# Shaping a minibinder against a cyclophilin-like protein

The target is a cyclophilin-like domain-containing protein from Betaproteobacteria. Its binding site spans strands and loops that mix aromatic, aliphatic and charged side chains.

Target sequence: MKIRSVAAAALCMNLMHAYAVPPVAAAGPNANTAGERRIWMAVGERRFSITLADNQAARAFAAHLPLTLDMPDLNGNEKHAKLPKALPTKDSQPGTIRVGDLMLWRVDTLVVFYLTFDSPYLYTRLGRIDEPASLPDVLGRGQARIVFTRE

Starting binder, 92 residues: MTPEERAERRRRVRREMRRLARRGFRRLRRALQRGDDPQAVVDEVEPELEAAMEESPSAENQARLSSILLLLDRMAAPGDPDEEELERILSA

In silico complex, binder last:
């Protein structure tokens, strides 16, 4: 574990650029900006950008990257795998799952949805693939090896 | 062990996992109908499925186990059990 004193240089420079009082500089995981909420996933030679949700679970997920996961199929509409560590949750009912949604089932199961359908279940939202149209073809109906990276 | 003997063991293990999963699903559905704790059923079925898979822990059987356990856990959550989905997994 490395507690970064990144604040020493980077945060000071940011404060010098702005007159406005910045929001309270969080010592915690809430320091993400919109540009920093992007991660990537690779499936074979194909690469997809993902916009993370603005929540504690998505930040914790990103903090554990990179991850390589062998993700089995369920229902012909999702890939799933257990994460090595549980994440904080804020479950809600999405109603409609959309192609490209990334969700957390319970505390530790990552789900990548690759079709759109109605769901009665509760999930914690992690993010969504930005350009998901080719995802069904790229993932296929079998197990997929998916690499998630911050860059 | 020959390639054919390995394939037969893999198929036998798949059949056993299917049998255990169907039995677990029926027990889970009964527990939900009676108002009993469905998590207790999942907790009993999970190690049985794991032990069966370990007799032939191919990538295919490991993936099958993961999907069965995820489905059982979802069926234990509030809502109606999805028997059609279980049968699709078991038939794959």
């Amino acid at each position: 574990m490395k507690i970064r004193s990144v604040a020493a240089a980077a945060l000071c420079m940011n404060l010098m650029h702005a007159y406005a009082v910045p929001p309270v500089a969080a010592a915690g995981p809430n320091a993400n900006t919109a540009g920093e909420r992007r991660i990537w996933m690779a499936v074979g030679e194909r690469r997809f950008s993902i916009t993370l949700a603005d929540n504690q679970a998505a930040r914790a997920f990103a903090a554990h990257l990179p991850l390589t996961l062998d993700m089995p199929d369920l229902n012909g509409n999702e890939k799933h795998a257990k994460l090595p560590k549980a994440l904080p949750t804020k479950d809600s009912q999405p109603g409609t799952i959309r192609v490209g949604d990334l969700m957390l089932w319970r505390v530790d199961t990552l789900v990548v949805f690759y079709l759109t359908f109605d769901s009665p279940y509760l999930y914690t939202r992690l993010g969504r693939i930005d350009e998901p149209a080719s995802l069904p073809d790229v993932l296929g109906r079998g197990q997929a090896r998916i690499v998630f990276t911050r860059e | 062990m020959t390639p054919e003997e390995r394939a037969e063991r893999r198929r036998r293990v798949r059949r056993e996992m299917r049998r255990l999963a169907r039995r677990g699903f029926r027990r889970l559905r009964r527990a939900l109908q009676r108002g009993d704790d469905p998590q207790a059923v999942v907790d009993e079925v999970e190690p049985e499925l794991e032990a069966a898979m370990e007799e032939s822990p191919s990538a295919e059987n490991q993936a099958r186990l993961s999907s069965i356990l995820l489905l059982l856990d979802r069926m234990a959550a509030p809502g109606d059990p999805d028997e059609e989905e279980l049968e699709r997994i078991l038939s794959a």

All structures and binding outcomes here are computed predictions, not laboratory measurements. Each mutant is made from the parent, the best design so far, and compared with it. Mutations always belong to the binder, and target residues are marked as such.

## Helix 3 and its neighbours

How does Ser67Gly/Asp73Gln/Ala77Glu fare? Binder Ser67 hydrogen-bonds to target His80 and the backbone of target Asp73. The binder's own Asp73 rests against and hydrogen-bonds to target Trp105 and forms a salt bridge with target Arg106. Binder Ala77 grazes those last two residues.

Result: The mutant comes out far behind in the prediction, with no reliable placement. Losing a hydroxyl and a charge pair may contribute, as may glycine's tendency to loosen helices.

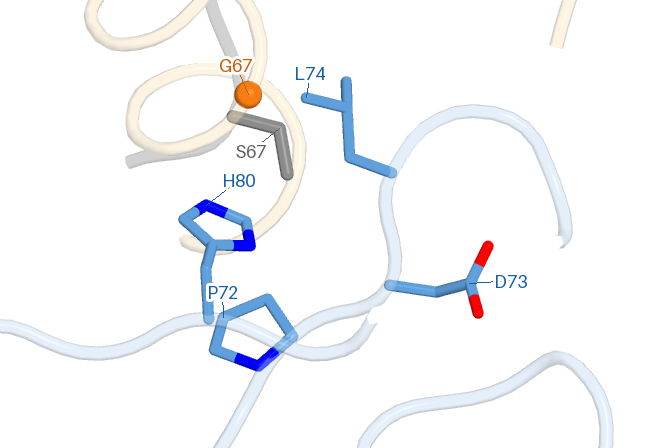
Ser67Gly beside target Asp73 and His80, with the old side chain gray, the new one orange and target residues blue. The close-ups each come from a single predicted structure, whose polar contacts are dashed; only those that persist from model to model count as bonds in the text.

What about Arg10Glu/Glu55Lys/Asp73Ile? Binder Arg10 and Glu55, in helices 1 and 2, lack lasting target contacts, while binder Asp73 engages target Trp105 and Arg106.

Result: It falls far behind in the prediction, and its pose is uncertain. Isoleucine's side chain can supply neither the hydrogen bond nor the salt bridge, though the charge reversals could also matter.

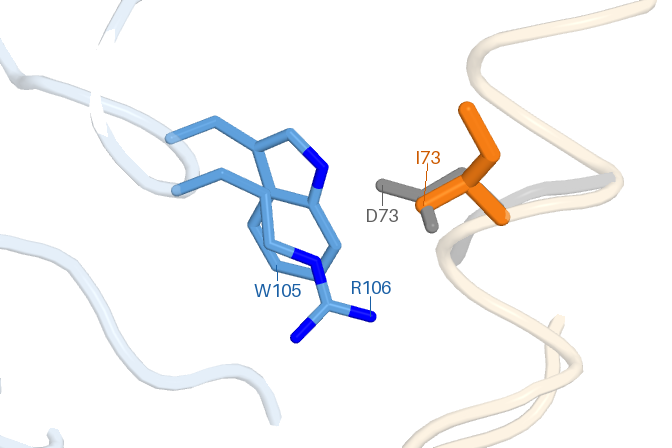
Asp73Ile, overlaid on the parent's pose, near target Trp105 and Arg106.

What follows from Asp73Gly/Glu85Leu? Binder Asp73 holds target Trp105 and Arg106, and Glu85 in binder helix 4 touches and hydrogen-bonds to target Asn75.

Result: This pair comes out behind in the prediction. Gly73 hardly reaches the old partners, while Leu85 lies against target Leu74 and Asn75. Binder Ser66 gains a hydrogen bond to target His80, and binder Ser67 loses its bond to the target backbone. The gains apparently do not repay the lost polar contacts.

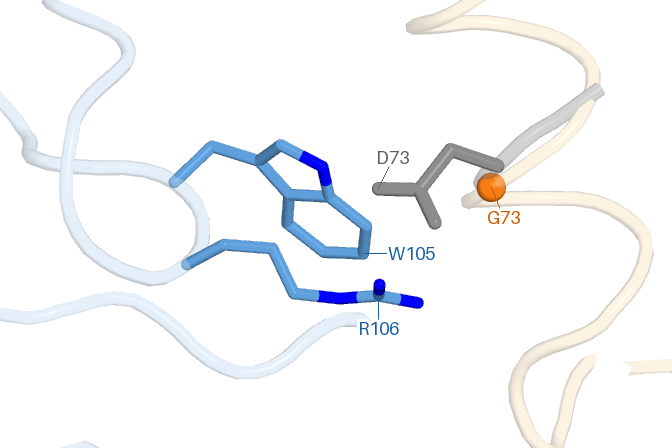
Asp73Gly with target Trp105 and Arg106.

Where does Ala63Met/Ser66Asn land? In binder helix 3, Ala63 sits against target Pro72, and Ser66 brushes target Pro72 and His80.

Result: It lands far behind in the prediction, without a dependable pose. Both side chains grow, so crowding is a plausible cause.

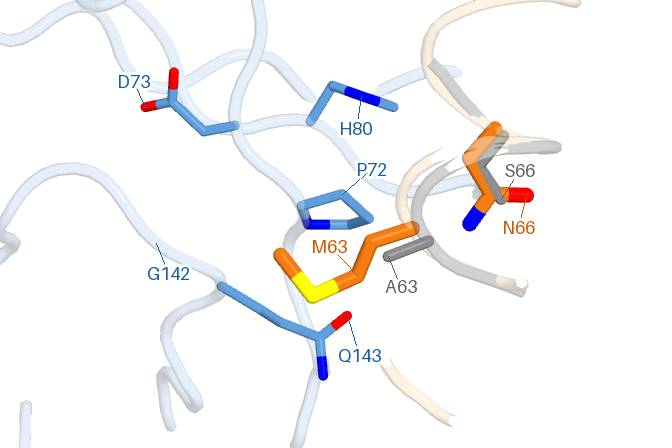
Ala63Met/Ser66Asn, overlaid on the parent's pose, near target Pro72 and His80.

How does Ala63Arg/Leu70Met/Arg74Ala compare? Binder Ala63 meets target Pro72, and binder Leu70 nestles among target Leu74, His80 and Trp105. Binder Arg74 forms a salt bridge with target Glu78 and leans on target Trp105 and Tyr121.

Result: The prediction puts it far behind and cannot place it reliably. Alanine lacks arginine's charge and reach, a likely cost that cannot be separated from the other mutations.

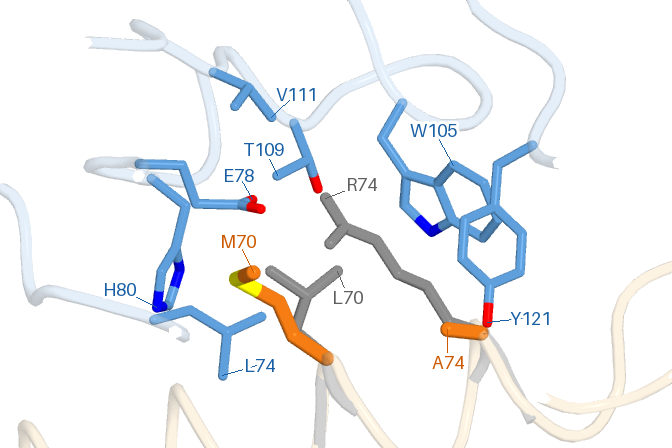
Leu70Met/Arg74Ala, overlaid on the parent's pose, among target Leu74, Glu78, His80 and Trp105.

What does Ala63Ile/Arg74Lys/Asp80Ala do? Binder Ala63 touches target Pro72, and binder Arg74 engages target Glu78, Trp105 and Tyr121. Asp80, in a binder loop, has no regular partner.

Result: The mutant comes out behind in the prediction. Ile63 reaches target Pro72 and Gln143, and Lys74 keeps the salt bridge while adding hydrogen bonds with target Tyr121 and Tyr123. Binder Ser67 loses its bond to the target backbone, but the contacts do not clearly explain the decline.

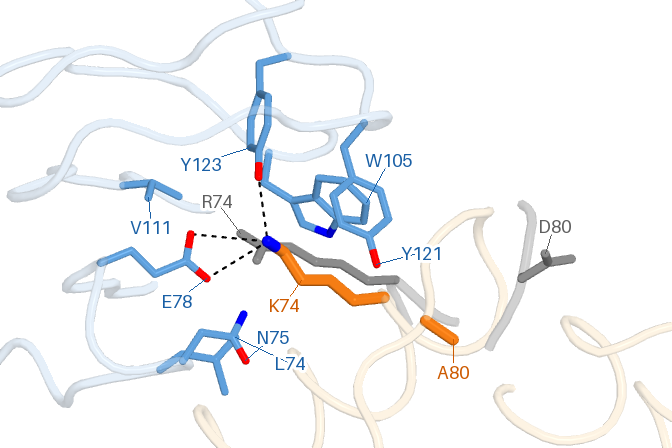
Arg74Lys/Asp80Ala with target Glu78, Trp105, Tyr121 and Tyr123.

And Ala63Arg/Asp80Glu/Ile89Val? Binder Ala63 rests on target Pro72, binder Asp80 has no lasting contact, and Ile89 in binder helix 4 lies against target Leu74.

Result: It finishes behind in the prediction, with an uncertain pose. Arginine may be too bulky at position 63, and the shorter valine may cover target Leu74 less well.

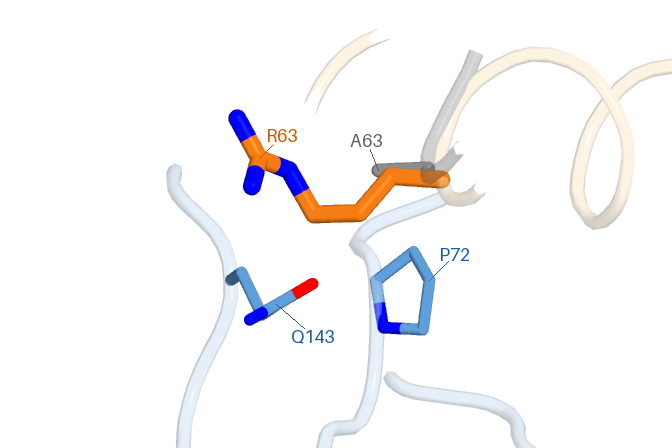
Ala63Arg near target Pro72 and Gln143.

What happens with Ser67Trp/Arg88Gln? Binder Ser67 bonds to target His80 and the target Asp73 backbone, while Arg88 in binder helix 4 skims target Asn75.

Result: Far behind in the prediction, this mutant has no trustworthy placement. A large indole ring probably fits poorly where a small hydroxyl makes close hydrogen bonds.

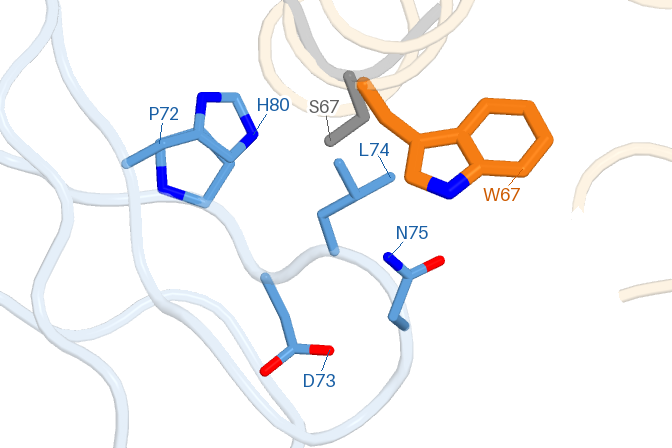
Ser67Trp, overlaid on the parent's pose, near target Asp73 and His80.

## The rim and the supporting scaffold

How does Arg29Gln/Ser56Ala fare? Neither Arg29 in binder helix 1 nor Ser56 in a binder loop consistently touches the target.

Result: It comes out about level in the prediction, and the parent stays. Neither new residue engages the target. The pose shifts, bringing binder Ala77 against target Trp105 and removing binder Glu85's hydrogen bond to target Asn75, changes that may offset each other.

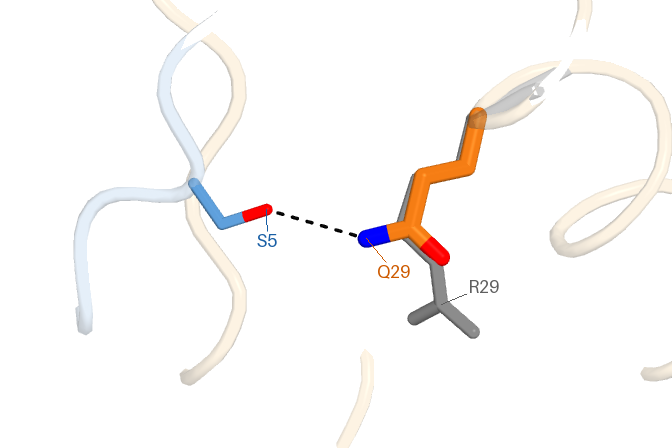
Arg29Gln near target Ser5, with the parent overlaid on the new pose.

What about Arg34Glu/Pro78Thr? Binder Arg34 lies in helix 1 and binder Pro78 at the end of helix 3, both without lasting target contacts.

Result: The mutant comes out far ahead in the prediction and becomes the parent. Thr78 settles against target Tyr121, to which binder Asp80 now hydrogen-bonds. Binder Ala77 meets target Trp105 and binder Leu70 reaches target Thr109, although binder Glu85 loses a hydrogen bond to target Asn75. Removing proline may let the helix end fit the aromatic rings better, but neither mutation is tested alone.

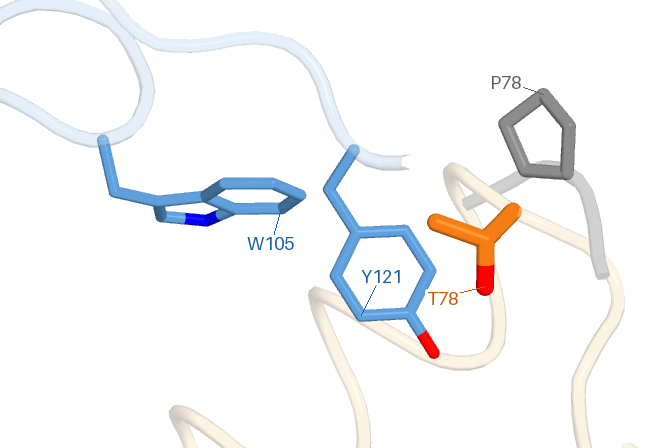
Pro78Thr near target Trp105 and Tyr121, with the preceding parent overlaid on the new pose.

Where does Ser56Ala/Ala59Pro/Met75Phe land? Binder Ala59, early in helix 3, grazes target Gln143, while binder Ser56 and Met75 have no regular target partners.

Result: It moves ahead in the prediction, and all three mutations are carried forward. None makes a lasting target contact. Binder Asp80 now leans on target Tyr121 and binder Asp82 hydrogen-bonds to target Asn75, while binder Ser67 and Arg88 lose their polar links to target Asp73. The benefit may be indirect, since proline often suits the start of a helix.

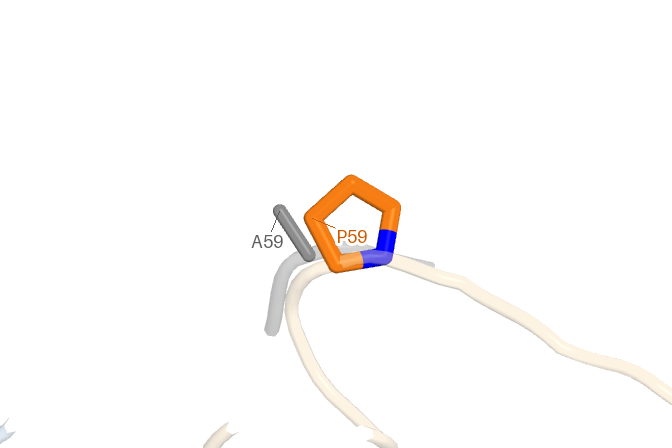
Ala59Pro, with no target residue close enough to be drawn.

## The face toward target Trp105 and its surroundings

What does Asp73Leu/Thr78Asp/Glu85Phe do? Binder Asp73 bonds to target Trp105 and Arg106, and binder Thr78 touches target Tyr121. Binder Glu85 contacts target Leu74 and Asn75, bonding to the latter's backbone, but sits near the like charge of target Asp73.

Result: The prediction leaves it far behind. Leu73, Asp78 and Phe85 touch target Trp105, Tyr121 and Asn75 respectively, but form no polar bonds with them. Binder Asp80 and Asp82 also lose their hydrogen bonds. These losses seem to outweigh any relief of charge repulsion.

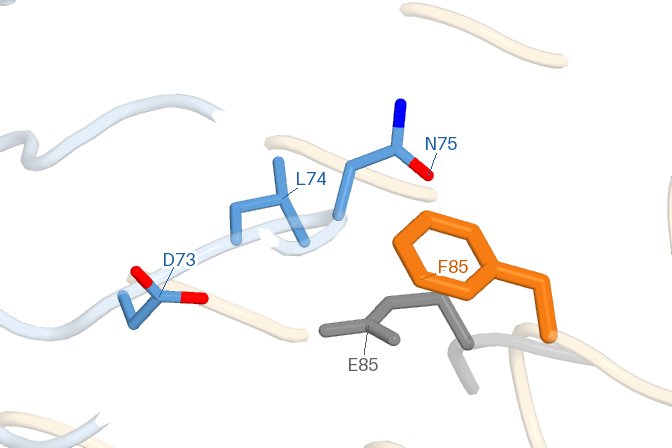
Glu85Phe beside target Asp73, Leu74 and Asn75.

How does Asp73Asn/Arg74Val/Thr78Trp compare? Binder Asp73 and Arg74 pair with target Arg106 and Glu78 respectively, and both contact target Trp105. That binder arginine also hydrogen-bonds to target Tyr123, and binder Thr78 meets target Tyr121.

Result: It drops far behind in the prediction, with no settled pose. Neutral residues cannot preserve either salt bridge, and tryptophan may crowd the helix end.

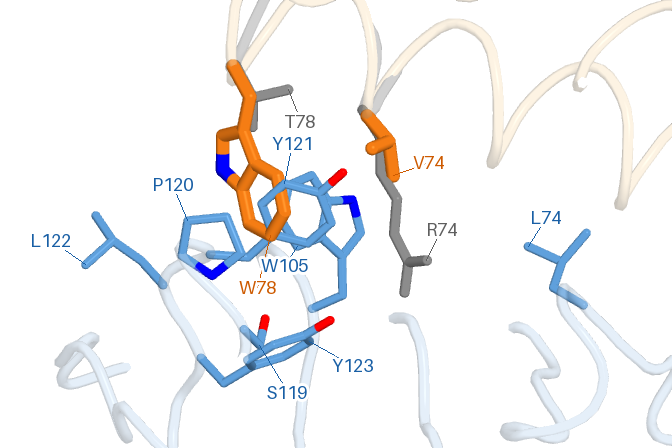
Arg74Val/Thr78Trp, overlaid on the parent's pose, near target Trp105, Tyr121 and Tyr123.

What follows from Asp73Ile/Ala77Glu? Binder Asp73 bonds to target Trp105 and Arg106, and binder Ala77, a helical turn along, rests on the same tryptophan.

Result: This mutant comes out far behind in the prediction. Ile73 touches both target residues and Glu77 takes over the salt bridge, but the hydrogen bond to the tryptophan disappears. Binder Leu70 and Asp80 lose their packing with target Thr109 and Tyr121 respectively. The acid's exact position appears to matter.

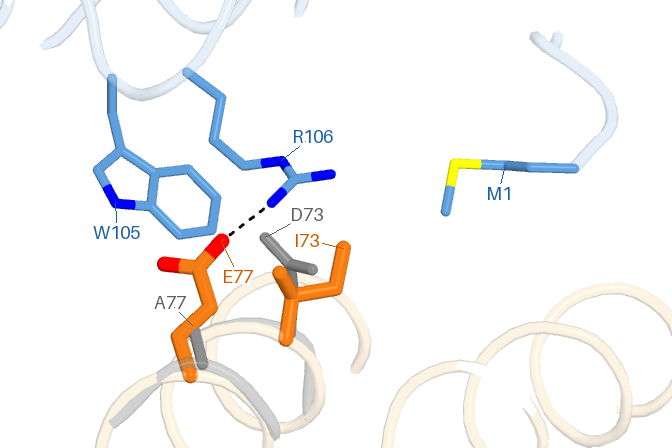
Asp73Ile/Ala77Glu near target Trp105 and Arg106, with the parent overlaid on the new pose.

And Ala63Leu/Leu71Asn? In binder helix 3, Ala63 lies against target Pro72 and Leu71 against target Leu74.

Result: The pair ends far behind in the prediction, its placement unresolved. Extra bulk at position 63, a polar amide facing a target leucine, or both could be responsible.

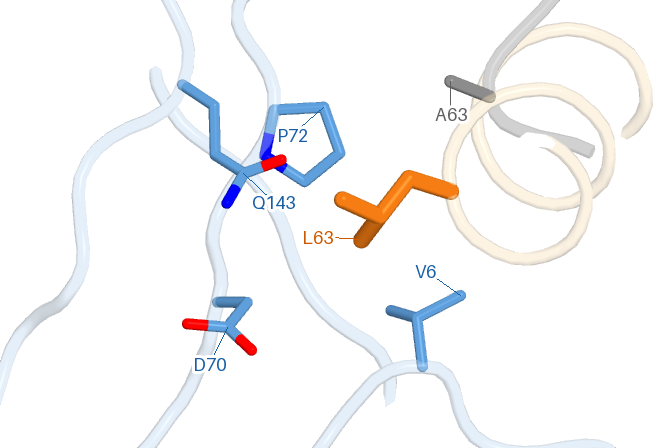
Ala63Leu near target Pro72 and Gln143.

What happens with Leu70Met/Asp73Asn/Arg74Met? Binder Leu70 touches target Leu74, His80, Trp105 and Thr109, while binder Asp73 and Arg74 supply the salt bridges to target Arg106 and Glu78.

Result: It comes out far behind in the prediction and lacks a reliable pose. The replacements are broadly similar in size, which points toward the lost charges, though methionine may also fit position 70 less snugly.

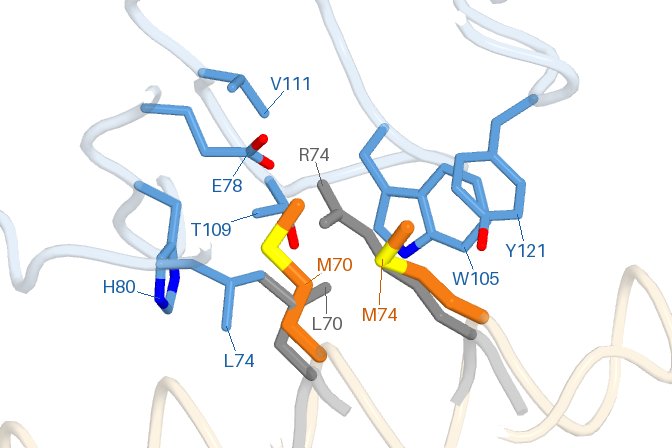
Leu70Met/Arg74Met among target Leu74, Glu78, His80 and Trp105.

How does Gln39Ala/Leu65Arg/Leu86Phe fare? Gln39 in binder helix 2 brushes target Arg106, while binder Leu65 and Leu86, in helices 3 and 4, make no lasting target contact.

Result: The mutant comes out ahead in the prediction and is kept. None of the new residues consistently meets the target. Binder Ser67 regains its bond to the target backbone, binder Asp73 presses against target Trp105, and binder Arg74 against target Tyr123. Binder Leu70 leaves target Thr109, and binder Asp80 leaves target Tyr121. The helices may settle differently, but the contacts identify no single cause.

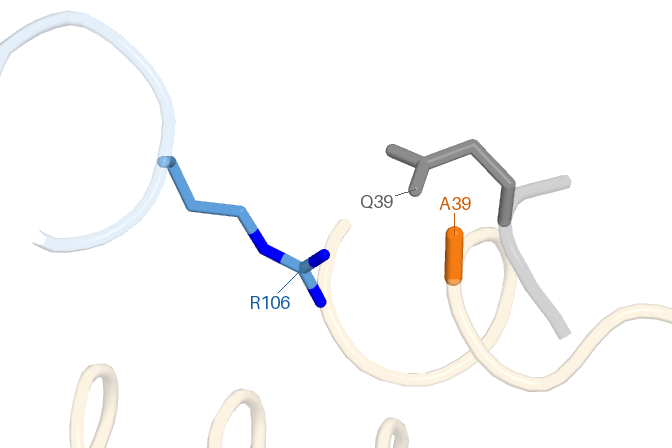
Gln39Ala near target Arg106.

## The whole interface

The best design carries Arg34Glu/Gln39Ala/Ser56Ala/Ala59Pro/Leu65Arg/Met75Phe/Pro78Thr/Leu86Phe. It comes out far ahead of the starting binder in the prediction, with a confidently modelled interface.

Final sequence: MTPEERAERRRRVRREMRRLARRGFRRLRRALQEGDDPAAVVDEVEPELEAAMEEAPSPENQARRSSILLLLDRFAATGDPDEEEFERILSA

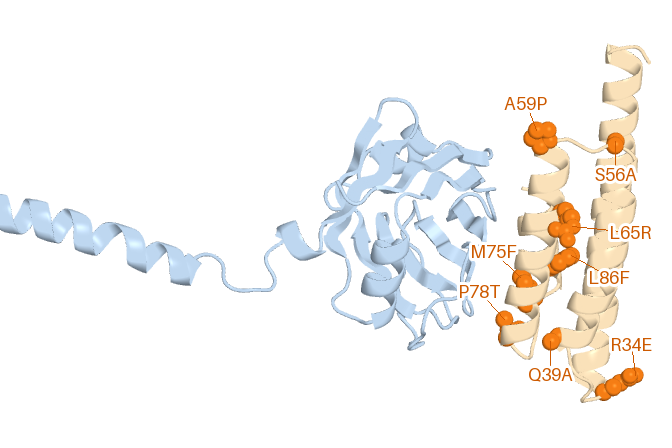
The final complex, with the target pale blue, the binder pale orange and side chains that differ from the start as orange spheres.

The predictions favor keeping the centre of binder helix 3: aspartate at 73 for target Trp105 and Arg106, arginine at 74 for target Glu78 and the nearby aromatic rings, and leucine at 70 among target Leu74, His80 and Trp105. They also favor small residues alongside, with alanine at 63 against target Pro72, serine at 67 for hydrogen bonding, and alanine at 77 against target Trp105. Hydrophobic binder Leu71 and Ile89 cover target Leu74, binder Thr78 meets target Tyr121, and binder Arg88 hydrogen-bonds to target Asn75.

The predictions disfavor mutants that enlarge binder position 63, replace the serine at 67, or remove the charge at 73 or 74, even with an acid supplied at 77. Because mutations come in groups, these preferences remain inferences. The predicted gains all come from changing the rim and scaffold while leaving the central residues in place.